# Reshaping an antibody interface on a DUF2294 protein

The target, a DUF2294 family protein from Thermoleophilia (possibly one domain of it): MQGADVPLEGPDLTEAISAAMIALYARVYDHDRTSAITYINEDVVVCILKDILTSEETRLVAEGLHGAVIDKRVAFQTETEDEFTAAIERLTQRRVVAFMSANQTSPGIASELFFLEPRDPAEPAVSALVDV

The starting antibody Fv: VH: EVKLHQSGAELVNPGASVKISCKAPGYTFNKIWTEWVKQRPGHGLEWIGEIFPEKGTTNYNEKFKDKATFTADTSSNTAYMQLSSLTSDDSAVYYCAKLNFVYWGQGTTVTVSS VL: DIELTQSPSSMYASLGERVTITCKASQDVYKALNWFQQKPGKSPKTLIYHATNLYDGVPSRFSGSGSGQDYSLIISSLEFEDMGIYYCLQYLVLPLTFGGGTKLELK

Folding the sequences together gives this model.
Amino acid sequence: MQGADVPLEGPDLTEAISAAMIALYARVYDHDRTSAITYINEDVVVCILKDILTSEETRLVAEGLHGAVIDKRVAFQTETEDEFTAAIERLTQRRVVAFMSANQTSPGIASELFFLEPRDPAEPAVSALVDV
Amino acid sequence: EVKLHQSGAELVNPGASVKISCKAPGYTFNKIWTEWVKQRPGHGLEWIGEIFPEKGTTNYNEKFKDKATFTADTSSNTAYMQLSSLTSDDSAVYYCAKLNFVYWGQGTTVTVSS
Amino acid sequence: DIELTQSPSSMYASLGERVTITCKASQDVYKALNWFQQKPGKSPKTLIYHATNLYDGVPSRFSGSGSGQDYSLIISSLEFEDMGIYYCLQYLVLPLTFGGGTKLELK
């Protein structure tokens, strides 16, 4: 009945989230230098990805085409929202109620922000799926 | 103990389709991914994909994207997997699972006749 | 896709023996790995989640260890009811993938 419904936390979880986010980015962008760090504070998960720009995107930024690069990154994040949130839900075992992204091109940094359903001691845990 | 109840065994002709159901307790059905898994004798377990019933979002293993189609009926708390264009390779036991595979259905055996 | 290679594919062991089953991932899965037991004619049953955490109700003789690409399921003292097939699963990235299984039989 219980066990798997106990929230996971700590460095193992934040490292797994960072790796999953890097893998999602790598599926679309041919750029293997992206790194990530994840912070979890109560109901908020923040994943910061660094060195996100491909060589082509870096060239476009140098030519003053920042807006086009940001637009493509926003499109990627919007199109992939369900995969981002599914990964967080699998790894944290908590529901994601909101997802936001931000992008910076100088330097090439993105944030993936996840708001988790608050845990209320009075609310049934997922294990309360058991209908007795 | 959570019980996921799947539809019964199917004996079907090659080229036909089959639809397998998975019913879960109602009050969290919509908010928990339903996973689908194939098990052939001697081949172990293969993940087919998943559906999030509330949003209808699906993720398919690329190997099965032209074979399986997921749907969900939130009013009856039932997830469905349709398998199309059946061949002998599709003869297997099919499971649904929820909550990162903590809860499993009892399995549905599909046999594709020759 | 992340490939999980289990070893051995099958084995015989005696009651009371310490049994170790391994699962090697083709890349780091950051402990996003579960272990399952399946008895003939039954659905799989979760033993271990997140590589090392024992699921409630699972006997304490079961444990999980590992990190990176190398993971192990350990049965400290084999009991008759431990016969069956054991699977690992990675859930770090899609597609989710299972190991090929390890069949454990009484010697």
């Amino acid at each position: 009945m219980q066990g798997a419904d106990v929230p996971l936390e700590g460095p193992d979880l934040t490292e797994a989230i960072s790796a999953a986010m890097i893998a999602l980015y790598a599926r679309v962008y041919d750029h293997d230098r992206t790194s990530a760090i994840t912070y979890i504070n109560e109901d908020v998960v923040v994943c910061i990805l660094k060195d996100i720009l491909t060589s082509e995107e870096t060239r476009l930024v140098a030519e003053g085409l920042h807006g086009a690069v940001i637009d493509k990154r926003v499109a990627f994040q919007t199109e992939t929202e369900d995969e981002f949130t599914a990964a967080i839900e699998r790894l944290t075992q908590r529901r994601v109620v909101a997802f936001m992204s931000a992008n910076q091109t100088s330097p090439g940094i993105a944030s993936e922000l996840f708001f988790l359903e608050p845990r209320d001691p009075a609310e049934p845990a997922v294990s309360a799926l058991v209908d007795v | 103990e959570v019980k996921l109840h799947q539809s019964g065994a199917e004996l079907v002709n090659p080229g036909a389709s089959v639809k397998i159901s998975c019913k879960a307790p109602g009050y969290t059905f919509n908010k928990i991914w339903t996973e689908w898994v194939k098990q052939r004798p001697g081949h172990g377990l293969e993940w087919i994909g998943e559906i999030f019933p509330e949003k209808g979002t699906t993720n398919y293993n690329e190997k099965f994207k032209d074979k399986a189609t997921f749907t969900a009926d939130t009013s009856s708390n039932t997830a469905y997997m349709q398998l199309s264009s059946l061949t002998s390779d599709d003869s297997a036991v099919y499971y649904c699972a929820k909550l990162n595979f903590v809860y499993w259905g009892q399995g549905t055996t599909v046999t594709v006749s020759s | 896709d992340i490939e999980l290679t289990q070893s051995p594919s099958s084995m015989y062991a005696s009651l009371g023996e310490r049994v170790t089953i391994t699962c090697k991932a083709s890349q780091d899965v950051y402990k996003a790995l579960n272990w399952f037991q399946q008895k003939p004619g039954k659905s799989p049953k979760t033993l271990i989640y997140h590589a090392t955490n024992l699921y409630d109700g699972v006997p304490s003789r079961f444990s999980g260890s590992g990190s990176g690409q190398d993971y192990s399921l350990i049965i400290s003292s084999l009991e008759f009811e431990d016969m069956g097939i054991y699977y690992c699963l990675q859930y770090l990235v899609l597609p989710l993938t299972f190991g090929g299984g390890t069949k454990l039989e009484l010697k």

Antibody residues are labelled HC (heavy chain) or LC (light chain) and numbered sequentially along each chain; unlabelled residues belong to the target. All structures and binding effects were computed, and none were measured.

The site spanned two helical stretches and nearby loops. Initially, the LC covered the target's N-terminal segment and the helix bearing Asp12, Ala16 and Ala19. The HC faced Ala86, Glu89 and Arg90 on the other helix, Arg95 in the following loop, and Leu129 near the C-terminus. Each variant was built on, and compared with, the best design so far: the working design.

## 1. HC Glu54→Asp + LC Ala32→Val

This pair was predicted to improve binding and became the working design. In CDR-H2, the shorter HC Asp54 preserved the salt bridge to Arg95. In CDR-L1, LC Ala32 had only grazed Leu91, whereas valine packed against Ala16. Extra nonpolar contact may have helped, though the substitutions were not tested separately.

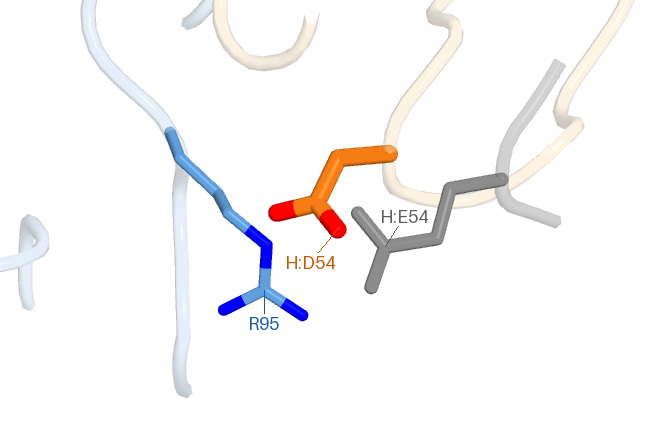
HC Glu54→Asp beside Arg95, with the old side chain in gray, the new one in orange and the target in blue. Throughout, dashed lines are the polar contacts of just the one model drawn; the text counts only contacts that most of the models share.

## 2. HC Lys31→Phe

Phenylalanine here was predicted to impair binding and was discarded. HC Lys31, in CDR-H1, had rested against Glu117 and formed a salt bridge with it. The neutral ring lay against Arg95 instead, and neighboring HC Ile32 lost contact with Gln93. The new packing apparently did not repay those losses.

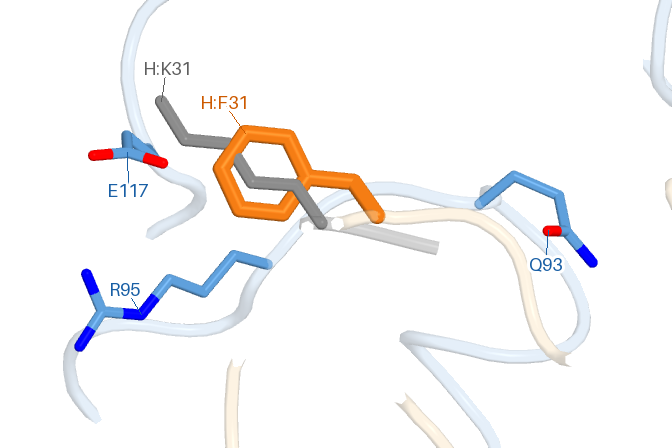
HC Lys31→Phe with Gln93, Arg95 and Glu117.

## 3. HC Trp33→Gln

Glutamine was predicted to boost binding, and it joined the working design. The CDR-H1 tryptophan had packed against Ala86, Glu89 and Arg90; its replacement hydrogen-bonded to Gln93. Meanwhile, HC Phe52 moved from Arg95 onto Ala86, and HC Asp54 packed against Arg95. A smaller, polar side chain may have suited this charged surface while leaving its neighbors room to settle.

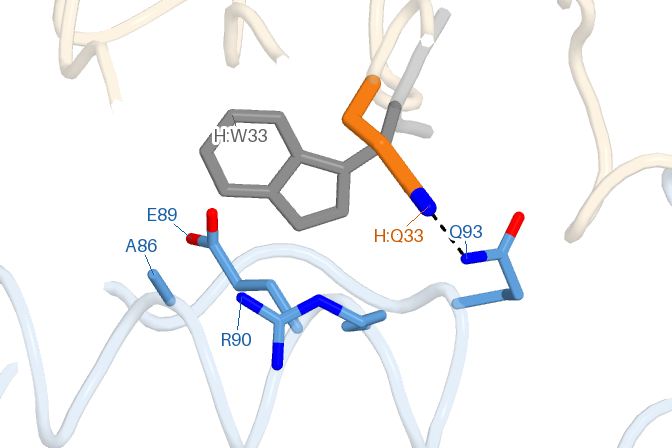
HC Trp33→Gln with Ala86, Glu89, Arg90 and Gln93.

## 4. HC Asn100→His + LC Leu92→Phe

Together, these were predicted to diminish binding sharply, and neither was kept. HC Asn100, in CDR-H3, had hydrogen-bonded to the backbone of Arg90, while LC Leu92, in CDR-L3, had covered Ala16 and Ala19. The variant could not be placed reliably on the target, so its contacts were unknown. Either larger ring could have crowded a close fit.

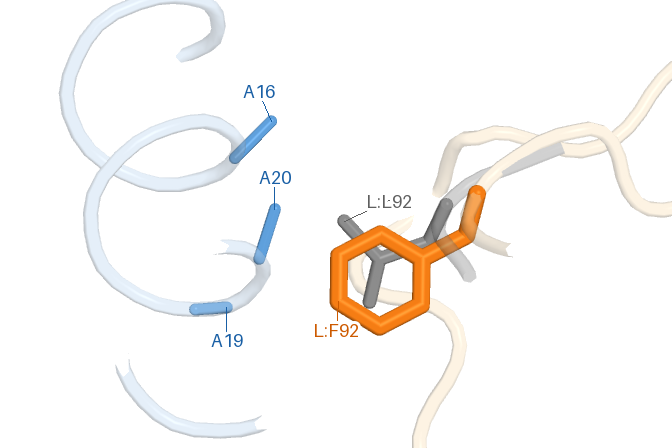
LC Leu92→Phe with Ala16, Ala19 and Ala20.

## 5. HC Asn59→Tyr + HC Leu99→Trp + HC Asn100→Tyr + LC Leu96→Trp

This set was predicted to impair binding severely, leaving variant 3 as the working design. HC Tyr59 hydrogen-bonded to Glu83, where asparagine had only skimmed Ala86 and Arg90. At HC 99, contact with Gln93 and Val126 gave way to contact with Leu129. HC Tyr100 bonded to the backbone of Ala86 instead of Arg90, and LC Trp96 packed on Arg90 as leucine had.

The antibody shifted, breaking the HC Glu50–Arg90 and HC Lys31–Glu117 salt bridges and the HC Gln33–Gln93 hydrogen bond. The combined aromatic bulk probably displaced it, and the new contacts did not compensate.

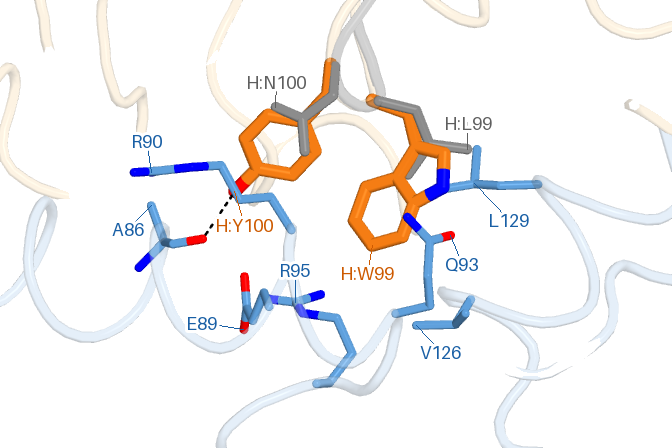
HC Leu99→Trp + HC Asn100→Tyr near Ala86, Arg90, Gln93, Val126 and Leu129, with the old binder laid onto the new pose.

## 6. HC Phe52→Leu

Leucine at this CDR-H2 position was predicted to diminish binding, so phenylalanine stayed. The ring had spanned Ala86 and Glu89, but leucine touched only Glu89. The HC Gln33–Gln93 hydrogen bond also disappeared. A broad, flat side chain seemed better able to cover this face of the helix.

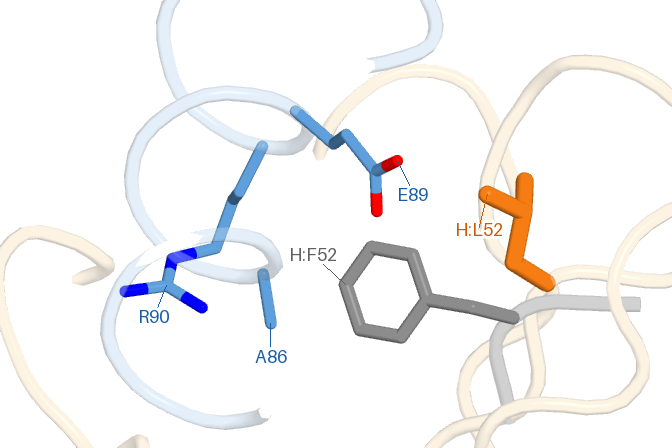
HC Phe52→Leu with Ala86, Glu89 and Arg90.

## 7. HC Leu99→Glu + LC Tyr49→Leu + LC Tyr55→His + LC Leu94→Thr

These substitutions were predicted to improve binding, and all entered the working design. HC Glu99 scarcely reached Gln93, giving up leucine's packing there and on Val126. In the framework, LC Leu49 kept contact with Asp5 but lacked tyrosine's hydrogen bonds to the Gly3 and Ala4 backbone. LC His55, in CDR-L2, retained packing on Asp5 and added a hydrogen bond to it. In CDR-L3, LC Thr94 traded packing on Arg90 for hydrogen bonds to Arg27 through both backbone and side chain.

The pose shifted: HC Ile32 settled against Gln93, Arg94 and Arg95, while CDR-H1 lost packing on Leu129 and its salt bridge to Glu117. Giving the charged Asp5 and Arg27 polar partners plausibly helped, but no single substitution could be credited.

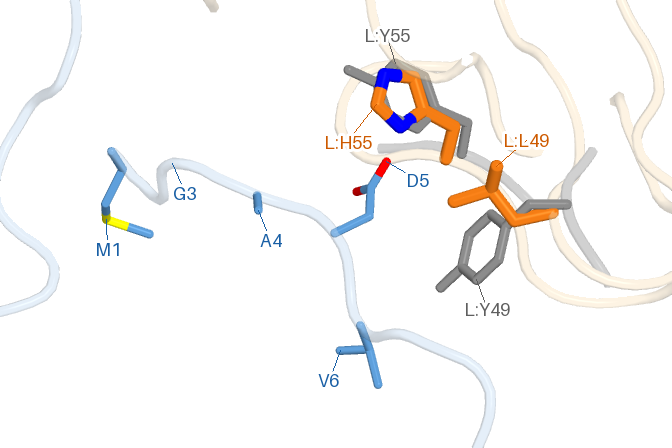
LC Tyr49→Leu + LC Tyr55→His beside Gly3, Ala4, Asp5 and Val6.

## 8. HC Tyr103→Ser

Serine was predicted to leave binding essentially unchanged and was not adopted. This CDR-H3 tyrosine had touched Leu129 in the starting design, but by now neither it nor serine made a persistent target contact.

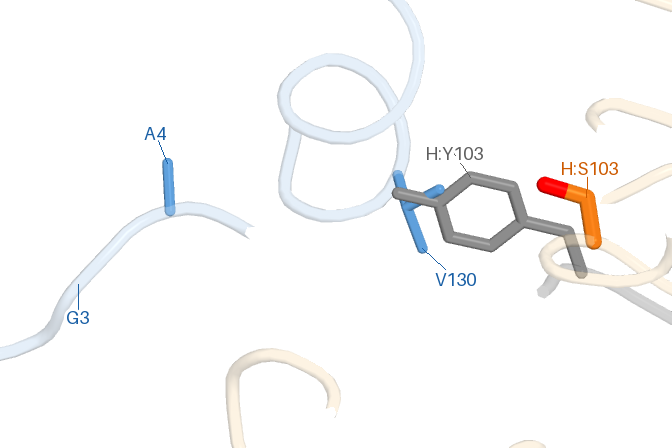
HC Tyr103→Ser with Gly3, Ala4 and Val130.

## 9. HC Phe52→Asn + HC Asp54→Gly + LC Val32→Phe + LC Val93→Ile

The combination was predicted to impair binding and was set aside. HC Asn52 replaced the ring's packing on Ala86 and Glu89 with a hydrogen bond to Glu89. HC Gly54 forfeited the Arg95 salt bridge, and HC Gln33 lost its bond to Gln93. The LC gained contact: LC Phe32 reached Leu8 and Ala16 as well as Leu91, and LC Ile93 packed on Ala23, which valine had only brushed. The HC losses probably outweighed those gains.

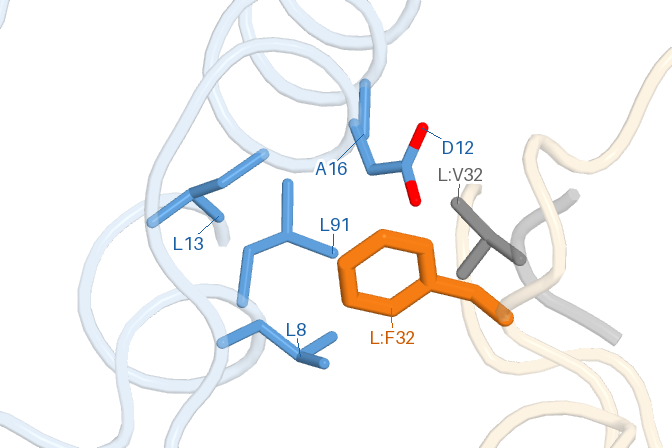
LC Val32→Phe with Leu8, Asp12, Leu13, Ala16 and Leu91.

## 10. HC Tyr27→Ala

Predicted binding held roughly steady, and the working design kept its tyrosine. Neither side chain at this CDR-H1 position had a lasting hold on the target. HC Asn30 gained a hydrogen bond to Gln93, with no evident benefit.

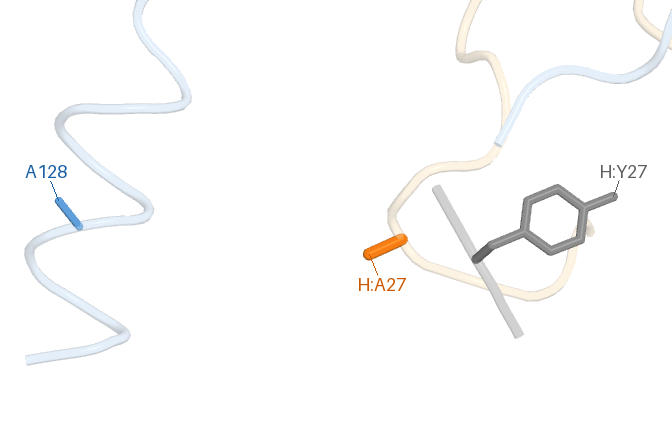
HC Tyr27→Ala with Ala128.

## 11. HC Ile32→Trp

Tryptophan was predicted to diminish binding and was dropped. Isoleucine had nestled against Glu89, Gln93, Arg94 and Arg95, where the helix runs into the loop. The larger ring touched only Gln93, and HC Phe52 came away from Glu89. Tryptophan was probably too bulky to sit in that corner.

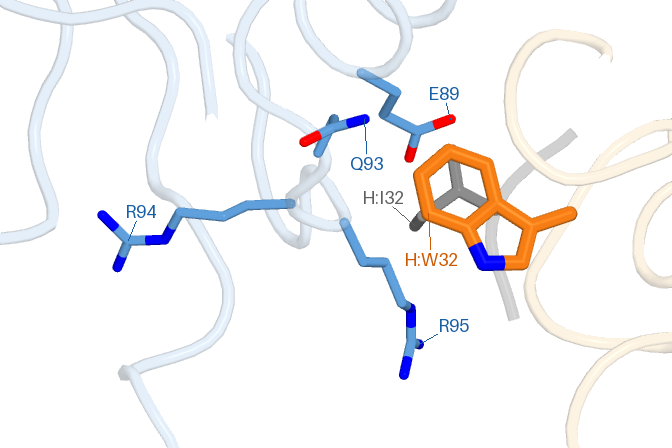
HC Ile32→Trp with Glu89, Gln93, Arg94 and Arg95.

## 12. HC Tyr103→Leu

Like serine, leucine was predicted to make little difference and was not carried forward. It had no stable target contact, nor had tyrosine. HC Ile32 lost its packing on Arg94 and Arg95, suggesting that those particular contacts were dispensable.

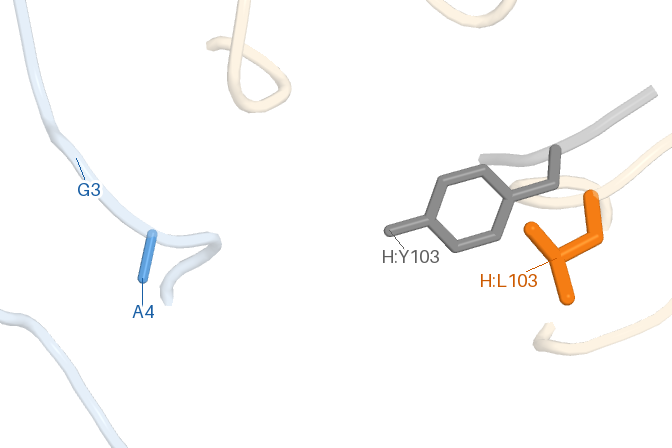
HC Tyr103→Leu with Gly3 and Ala4.

## 13. HC Asp54→Glu + LC Val32→Ser

This pair was predicted to impair binding, so the working design stood. HC Glu54 kept both the packing and the salt bridge with Arg95. LC Ser32, however, only grazed Leu8, Ala16 and Leu91, losing valine's firmer contact with Leu91. HC Asn100 also lost packing on Gln93, and LC Asp56 came close to the similarly charged Asp5. As in variant 1, the contacts pointed toward nonpolar bulk at LC 32, but an effect of HC 54 could not be excluded.

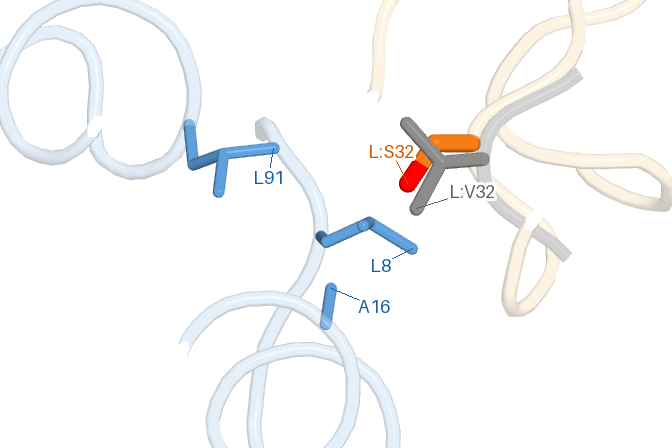
LC Val32→Ser with Leu8, Ala16 and Leu91.

## 14. HC Asn100→His + LC Tyr30→Met

These substitutions were predicted to diminish binding greatly and were not retained. HC His100 touched Pro7 and Gln93 but lacked asparagine's hydrogen bond to the Arg90 backbone, and HC Ile32 withdrew from Gln93, Arg94 and Arg95. LC Met30, in CDR-L1, extended tyrosine's contact with Ala19 to Glu15 and Ala16. Every variant replacing HC Asn100 was predicted to bind far more weakly, which implicated its compact amide, although each carried other substitutions too.

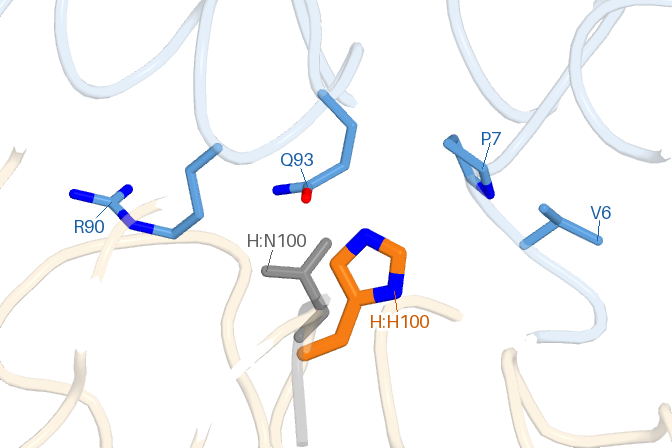
HC Asn100→His with Val6, Pro7, Arg90 and Gln93.

## The resulting design

Variant 7 was the best overall, with a confidently modelled interface and much better predicted binding than the start. It carried HC Trp33→Gln + HC Glu54→Asp + HC Leu99→Glu + LC Ala32→Val + LC Tyr49→Leu + LC Tyr55→His + LC Leu94→Thr.

Its sequence: VH: EVKLHQSGAELVNPGASVKISCKAPGYTFNKIQTEWVKQRPGHGLEWIGEIFPDKGTTNYNEKFKDKATFTADTSSNTAYMQLSSLTSDDSAVYYCAKENFVYWGQGTTVTVSS VL: DIELTQSPSSMYASLGERVTITCKASQDVYKVLNWFQQKPGKSPKTLILHATNLHDGVPSRFSGSGSGQDYSLIISSLEFEDMGIYYCLQYLVTPLTFGGGTKLELK

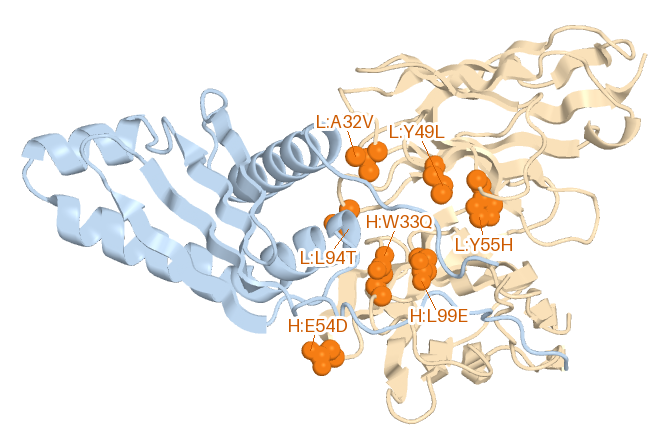
The final complex, with the target in pale blue, the antibody in pale orange and side chains that differ from the start as orange spheres.

## What this target wants from a binder

Around Arg90 and Gln93, the predictions favored compact polar side chains: HC Gln33 for Gln93 and, less directly tested, HC Asn100 for the Arg90 backbone. They favored the flat ring of HC Phe52 over Ala86 and Glu89, with a branched HC Ile32 nearby. The best model also paired charges, setting HC Glu50 against Arg90, HC Asp54 against Arg95, HC Lys55 against Glu89 and LC Lys31 against Asp12.

On the LC, the favored design placed moderate nonpolar side chains on nonpolar patches, with LC Val32 on Leu91 and LC Leu92 on Ala16 and Ala19. LC His55 and LC Thr94 supplied hydrogen bonds to Asp5 and Arg27, though they were only tested as part of a group.

The predictions argued against large rings at HC 31, 32 and 33 and against a smaller side chain at HC 52. They also disfavored combinations that put a ring at HC 100, removed the acid at HC 54 or made LC 32 small and polar. Substitutions at HC 27 and HC 103, which had no lasting contact in the best design, offered no predicted gain.